Designing a nanobody against a Trypanosoma autophagy-related protein

The starting design was a nanobody that laid its CDR3 loop along a strand of an autophagy-related protein from Trypanosoma, with CDR1 and CDR2 against a neighbouring helix. All structures and binding outcomes here were computed, with no measurements behind them.

Target sequence: MPSHYRYQYTRSFAERAKETESARLRYPKHIPILCEPTSAASASTPRDVRLFSTRQQVQRELDCNKFLLPETATVMEFMMALRQRLLLEEGQAVFVFIGNELPPNSACLGDIYARAKDPDGFLYVSYGVENTFG

Starting binder: QVQLVESGGGLVQPGGSLRLSCAASGFTNSGVFMGWYRQAPGKQRELVARFISPRIKDYADSVKGRFTISGDNAKNTVYLQMNSLKPEDTAVYYCNAWGLERGPWLRVDKYWGQGTQVTVSS

Predicted complex (target, then binder):
Amino acid sequence: MPSHYRYQYTRSFAERAKETESARLRYPKHIPILCEPTSAASASTPRDVRLFSTRQQVQRELDCNKFLLPETATVMEFMMALRQRLLLEEGQAVFVFIGNELPPNSACLGDIYARAKDPDGFLYVSYGVENTFG
Amino acid sequence: QVQLVESGGGLVQPGGSLRLSCAASGFTNSGVFMGWYRQAPGKQRELVARFISPRIKDYADSVKGRFTISGDNAKNTVYLQMNSLKPEDTAVYYCNAWGLERGPWLRVDKYWGQGTQVTVSS
Repeated sequence: MPSHYRYQYTRSFAERAKETESARLRYPKHIPILCEPTSAASASTPRDVRLFSTRQQVQRELDCNKFLLPETATVMEFMMALRQRLLLEEGQAVFVFIGNELPPNSACLGDIYARAKDPDGFLYVSYGVENTFG
Repeated sequence: QVQLVESGGGLVQPGGSLRLSCAASGFTNSGVFMGWYRQAPGKQRELVARFISPRIKDYADSVKGRFTISGDNAKNTVYLQMNSLKPEDTAVYYCNAWGLERGPWLRVDKYWGQGTQVTVSS
């Protein structure tokens, strides 16, 4: 099934490719990541986009979902950065999907980027949040 | 711009204790996490402990129960209390920090200190 990231519906391929090309030129040892909530990623059809575009979720996704991480960073280190971006409380944990799979925490982002980047130059990631009260 | 300053290393006998400190300056208000790595001669650098918050800490199996990481996120400072030291703990200990810089991109950078020598020997 094709990708359903909202960013791909609200930005042209040329715009997205220019963004990643510029970022890679300025920060050649960083990986450009586009990160969206799991529900937004699976609901991005033209008709469904119109229904969801009236929701507050769309506004949150457009504020700051673009990350640049060192190519040497692991998935776990990305999840920690994402945790801080989301201002999660101590009872909450974040998890991520790349290509509908949960990557290993120890996997290197540079390796994942090489095999899973989109033609526009982004590595697309979806995330979820769960409560972990012990 | 971000600088990490380590202190507290030294020579100690087996069974002894040391407390390492690391202060970050030039860091934005919201560092992602700080931690300690170590590198013994001829070995790769390895994680020792990671401090994310007062309730979320990560330790290498080899140091669990002996080392305690603590810190103050508001002051960008992390401490490593090392108890029951063994000769195998001999290494250069490096402070590490991950920072998040806001802008058109959320850019994450990794920073390292210069290291402090810990030697456990009789």

Residues are numbered sequentially along each chain, without an antibody scheme. Binder Leu106 and Val108 made backbone hydrogen bonds to the target strand holding Lys66 and Leu68. Beside them, binder Trp105 sat in a pocket lined by target Glu19, Ala23, Pro32, Lys66, Phe67, Leu68 and Phe122. At the helix, binder Phe33 and Ile52 rested against target Met80, while binder Arg50 formed a salt bridge with target Glu77.

The first variant tried was S30T+F33I+W105E+R107Y, and predicted binding dropped sharply. Of the tryptophan's pocket contacts, binder Glu105 kept only target Lys66 and Leu68. Binder Thr30 lost the serine's hydrogen bond to target Gln84, Ile33 exchanged target Glu77 for Gln84, and Tyr107 kept the arginine's partners. A carboxylate in a largely nonpolar pocket was a likely cost, though it was not tested alone.

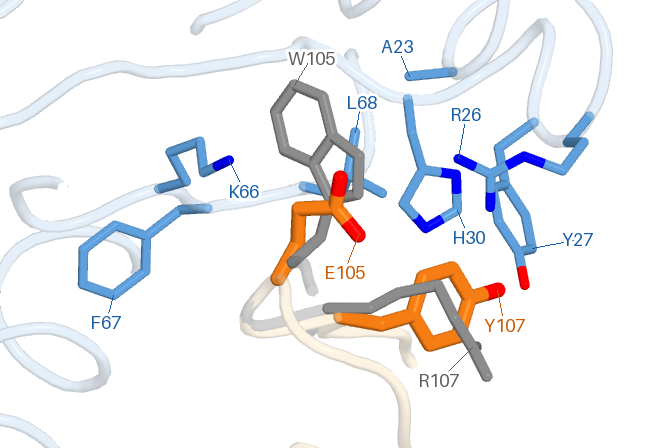
W105E and R107Y near target Tyr27, Lys66 and Leu68, with old side chains gray, new ones orange and target residues blue. The close-ups each come from a single predicted structure, whose polar contacts are dashed; the text follows the consensus of the predictions, so the two can differ.

When W105F+R107K was introduced, the modelled complex was about as tight as before. Binder Phe105 reached the same pocket residues as tryptophan, and Lys107, like arginine, lay against target Tyr27, His30 and Leu68. A smaller nonpolar ring apparently sufficed in the pocket. The starting design remained the parent sequence, the best so far and the base for further mutations.

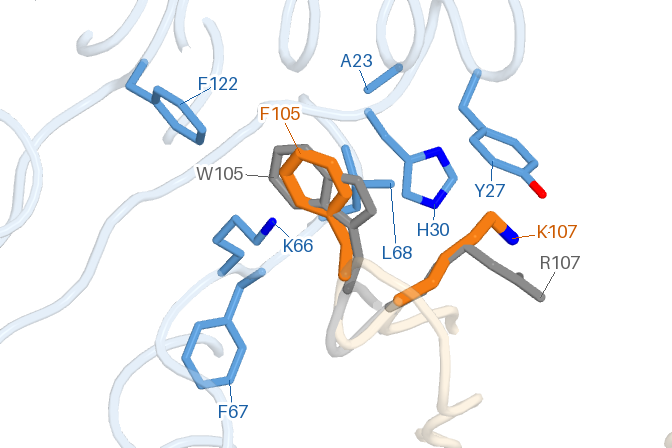
W105F and R107K near target Tyr27, Phe67 and Phe122.

The binder carrying I52Y+L106N+R107V outperformed the parent sequence in predicted binding. Binder Tyr52 reached target Met76 as well as Met80. Binder Asn106 kept the strand pairing and added hydrogen bonds to target Arg85 and the backbone of Cys64 and Lys66, which a leucine side chain cannot make. Binder Val107 gave up target His30 but held Tyr27 and Leu68. The broader packing and new polar bonds may both have helped, and all three mutations were carried forward.

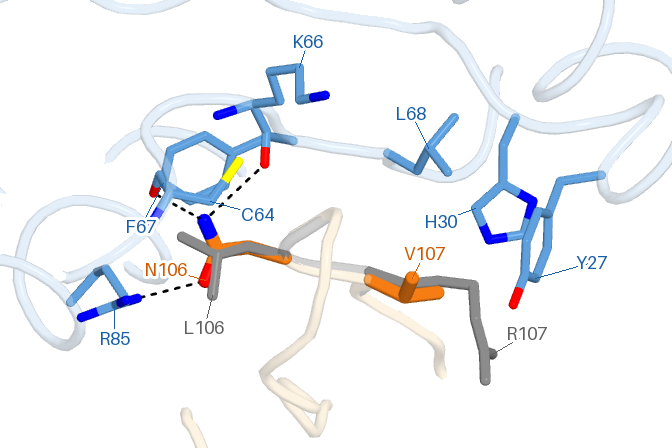
L106N and R107V near target Tyr27, Cys64, Lys66 and Arg85.

Once Y52N+P54V+W98F+V107I was made, binding was expected to decrease relative to the new parent sequence. Binder Asn52 only grazed the target methionines that tyrosine had covered, and Phe98 lost target Pro70 and Ala73 while gaining Ala81. Binder Val54 made no lasting contact, and Ile107 kept the valine's partners. Shrinking two aromatic side chains plausibly removed useful packing.

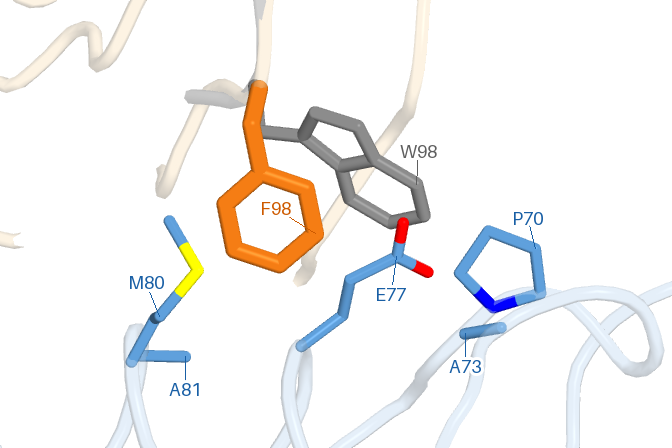
W98F near target Pro70, Ala73, Glu77 and Ala81.

Engineered into the parent sequence, Y52L+W98R+L100W+N106R greatly loosened predicted binding. The binder could not be placed reliably, so its new contacts were unknown. Previously, binder Trp98 had lain against target Pro70, while Leu100 and Asn106 both met target Arg85. Extra bulk and positive charge near that arginine may have been hard to accommodate.

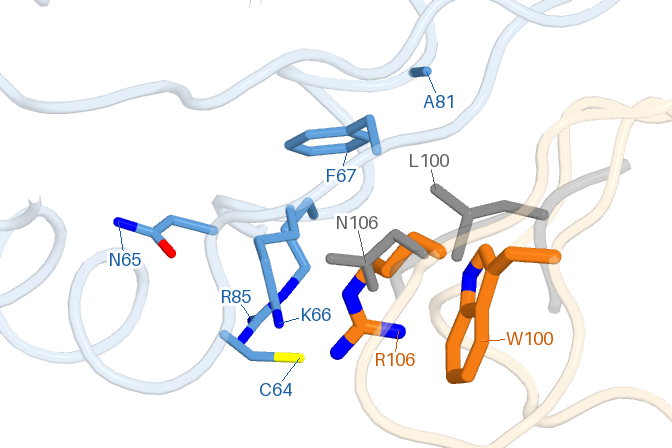
N106R and L100W near target Phe67, Ala81 and Arg85.

As for S30G+G31A, the design ended up binding better in the prediction. Binder Gly30 hydrogen-bonded to target Gln84 through its backbone, replacing the serine's bond, and Ala31 added a backbone bond where glycine had only brushed that residue. Binder Val32 lost its contact with the same glutamine. The pair perhaps let CDR1 present its backbone more favorably, and both mutations joined the parent sequence.

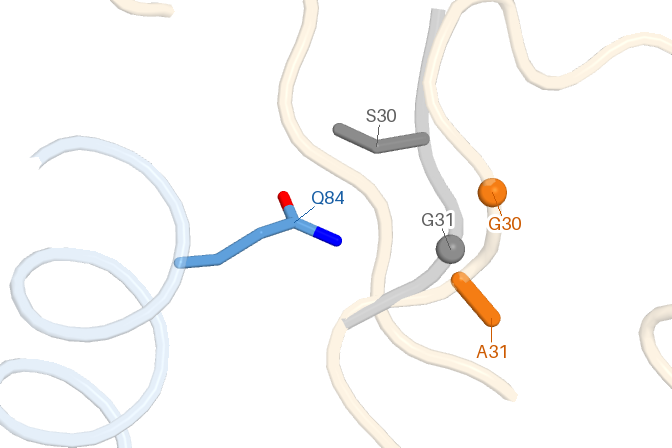
S30G and G31A beside target Gln84.

Next Y52P+N106T+D109Q was tried, and modelled binding fell steeply. Binder Pro52 lost target Met76 and scarcely reached Met80. Binder Thr106 retained the strand pairing and the bond to target Arg85, but lacked the asparagine's additional bonds to the target backbone. Binder Gln109 lost the aspartate's hydrogen bond to target His30, and the CDR1 backbone bonds to target Gln84 also disappeared. The losses were too widespread to assign to one mutation.

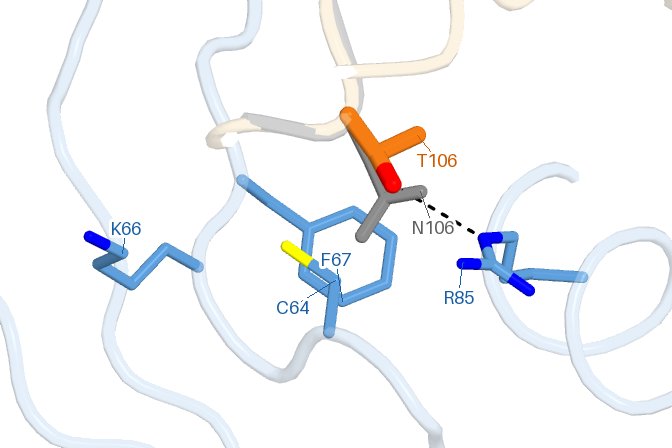
N106T near target Cys64, Lys66, Phe67 and Arg85.

When W98R+L100Y+W105Y was introduced, the predicted complex was far weaker. No dependable binding arrangement emerged, so contacts could not explain the result. The replaced binder residues had packed against target Pro70, Ala81 and the Phe122 pocket, respectively, and each replacement brought a charge or hydroxyl that may have suited those surfaces poorly.

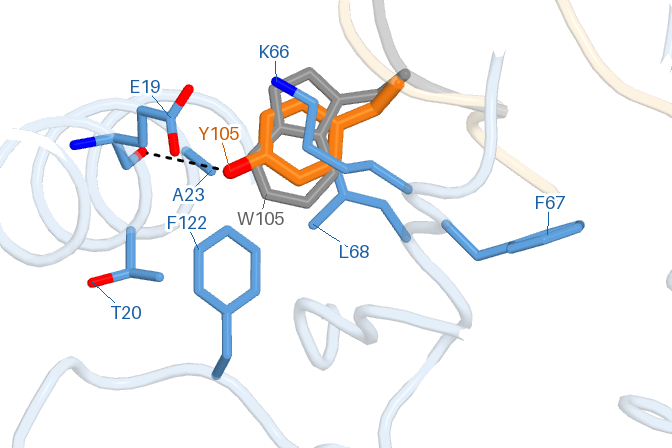
W105Y near target Glu19, Ala23, Leu68 and Phe122.

The variant carrying N29D+L100H+V108K fell far short of the parent sequence in computed binding. Binder Leu100 had packed against target Ala81 and Arg85, whereas histidine merely skimmed the arginine. Binder Asp29 lost a faint contact with target Gln84. Binder Lys108 kept the valine's contacts, but placed a charged side chain by the nonpolar target Leu69 and Ala81. Stripping water from a charge is costly, so unchanged contacts may have concealed a penalty.

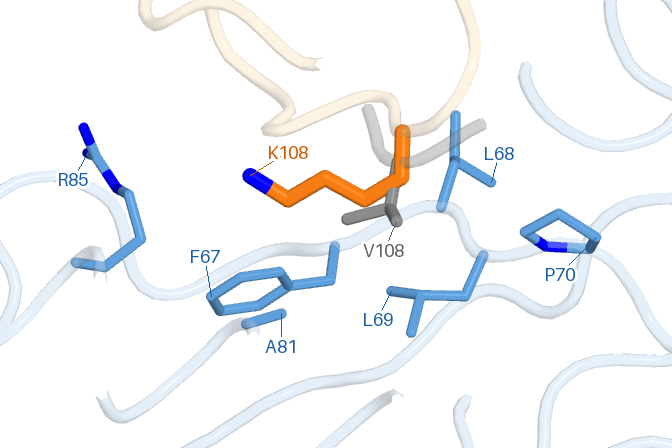
V108K near target Leu68, Leu69, Pro70 and Ala81.

With W105T+V108M in place, binding was expected to decrease greatly. Binder Thr105 touched only target Lys66, Phe67 and Leu68, leaving the rest of the pocket. Binder Met108 kept the backbone bonds and traded target Ala81 for Pro70. The underfilled pocket seemed the likelier cause, although binder Trp98 also lost some packing.

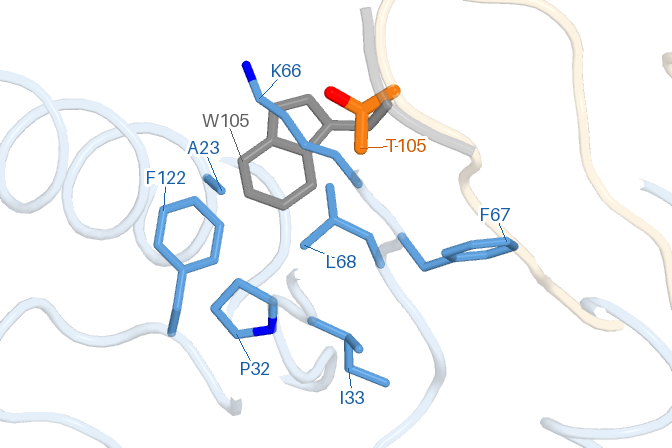
W105T near target Ala23, Pro32, Phe67 and Phe122.

Built into the parent sequence, R102P+P104G+W105V loosened predicted binding. None of the new residues held a steady contact with the target, so the tryptophan's pocket interactions were gone. Removing binder Arg102 from beside target Arg85 may have relieved repulsion, and binder Tyr52 gained a hydrogen bond to target Glu77, but these changes apparently could not compensate.

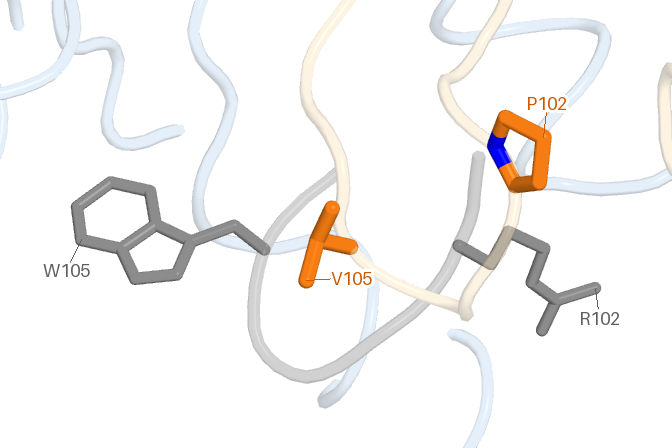
W105V and R102P, with the old binder laid onto the new pose and no target residue close enough to draw.

As for G30L+R55Y+G103A+D109N, the design ended up binding far worse in the model. Binder Leu30 and its neighbour Ala31 no longer made backbone bonds to target Gln84. Binder Tyr55 still touched target Glu90 but could not replace the arginine's salt bridge. Binder Ala103 lost a marginal contact with target Cys64, while Asn109 kept the bond to target His30. The missing CDR1 and CDR2 interactions offered the most direct explanation.

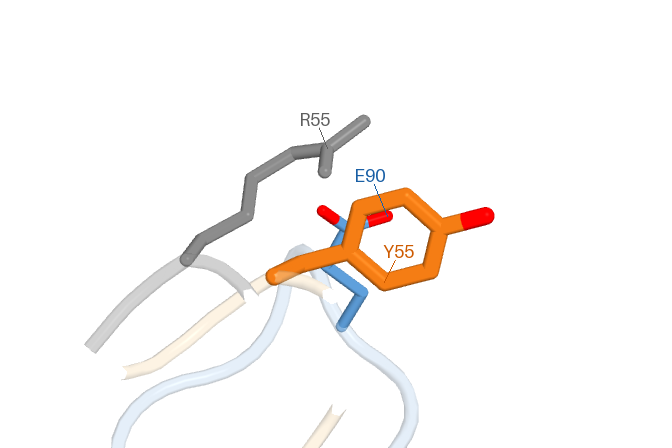
R55Y beside target Glu90.

Then E101R+R102L+V108M+K110E was tried, and predicted binding rose. Binder Arg101 hydrogen-bonded to target Tyr27, where glutamate had made no stable contact. Binder Leu102 kept the packing against target Arg85 without putting a like charge beside it. Binder Met108 again exchanged target Ala81 for Pro70, and Glu110 stood clear of the target. Elsewhere, binder Tyr52 gained a hydrogen bond to target Glu77. Reduced repulsion and the new bonds probably contributed, though no mutation was isolated, and all four entered the parent sequence.

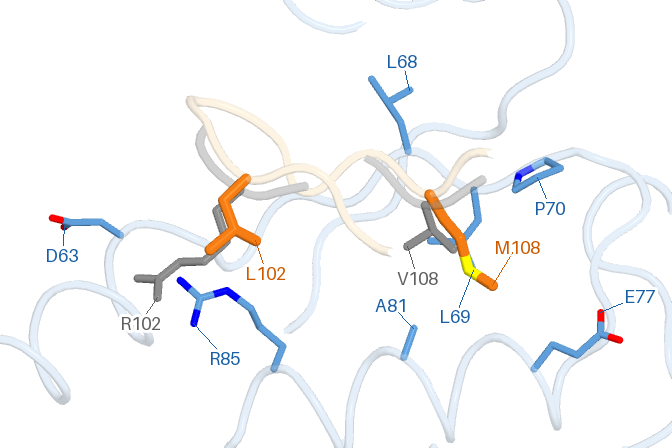
V108M and R102L near target Leu69, Pro70 and Arg85.

When Y52W+V107E was introduced, the modelled complex was weaker. Binder Trp52 covered the same target residues as tyrosine but lost the hydrogen bond to Glu77. Binder Glu107 still lay against target Tyr27 and Leu68, now bringing a charge to that surface, and binder Arg101 lost its bond to the same tyrosine. Either mutation could have been responsible.

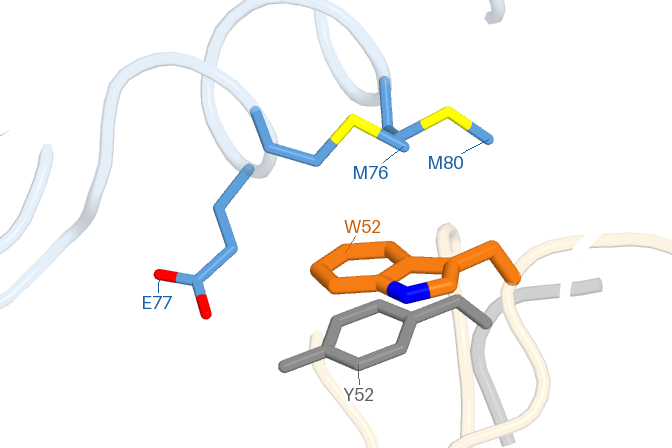
W52 replacing tyrosine (Y52W) near target Met76, Glu77 and Met80.

The binder carrying F33Y+R50F underperformed the parent sequence by a wide margin in predicted binding. Binder Tyr33 gained a hydrogen bond to target Glu77, but binder Tyr52 lost both its bond and its packing there. Binder Phe50 made no steady contact, whereas arginine had lightly touched that glutamate. The tyrosines may have competed for one partner, and removing a nearby positive charge may have added to the cost.

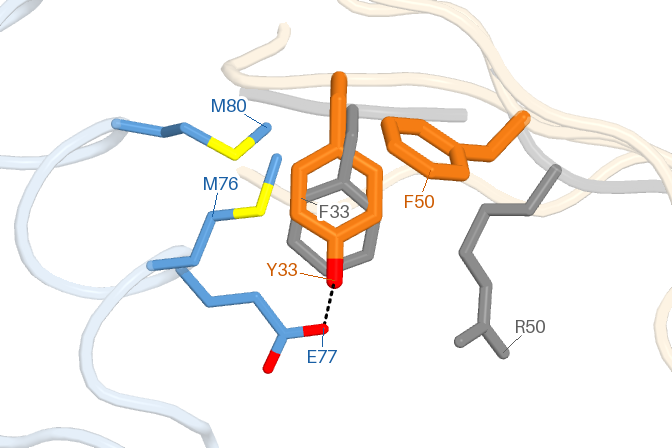
F33Y and R50F near target Met76, Glu77 and Met80.

Once N29G+N106Y+V107I+D109P was made, binding was expected to fall far below that of the parent sequence. Binder Gly29 lost the asparagine's contacts with target Gln84, and Pro109 lost the bond to target His30. Binder Tyr106 kept the strand pairing and bonded to target Asp63 and Arg85, but gave up the additional bonds to the backbone of Cys64 and Lys66. Binder Ile107 packed as valine had, so the lost polar contacts seemed the likelier cause.

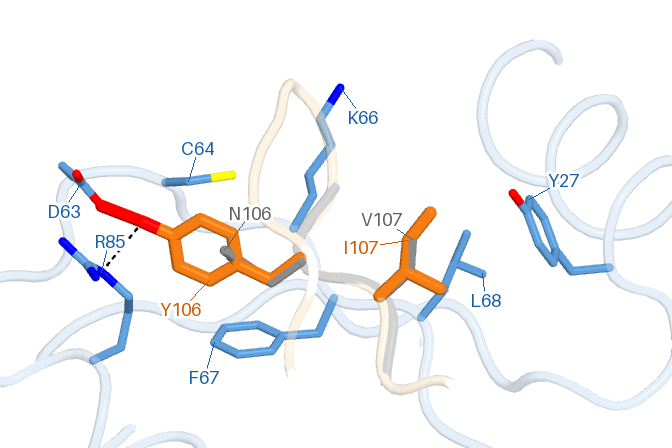
N106Y and V107I near target Tyr27, Asp63, Cys64 and Arg85.

The best design overall carried S30G+G31A+I52Y+E101R+R102L+L106N+R107V+V108M+K110E. It was predicted to bind far better than the start, with a confidently modelled interface.

Final binder: QVQLVESGGGLVQPGGSLRLSCAASGFTNGAVFMGWYRQAPGKQRELVARFYSPRIKDYADSVKGRFTISGDNAKNTVYLQMNSLKPEDTAVYYCNAWGLRLGPWNVMDEYWGQGTQVTVSS

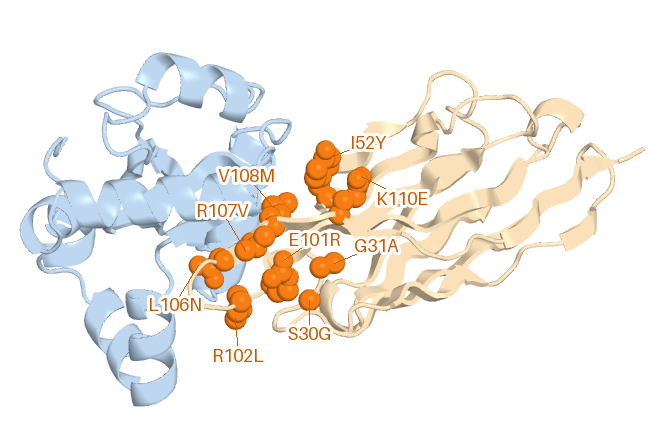
The whole final complex, with the target pale blue, the binder pale orange and side chains that differ from the start as orange spheres.

Against this target, the predictions favored a CDR3 whose backbone paired with target Lys66 and Leu68 through binder positions 106 and 108, with a nonpolar aromatic ring, tryptophan or phenylalanine, filling the pocket from position 105. They favored binder Asn106 for its extra bonds to the target backbone, nonpolar side chains at 100, 102, 107 and 108, and Trp98 against target Pro70. Binder Arg101 and Asp109 supplied hydrogen bonds to target Tyr27 and His30. Along the helix, the preferred arrangement had small binder residues at 30 and 31 offering their backbone to target Gln84, and binder Tyr52 covering target Met76 and Met80 while bonding to Glu77.

The predictions disfavored variants with small or charged residues at binder position 105, positive charges at 98, 106 or 108, or replacements for Tyr52, Arg50 or Arg55. Because every variant combined mutations, these preferences remained inferences about the individual positions.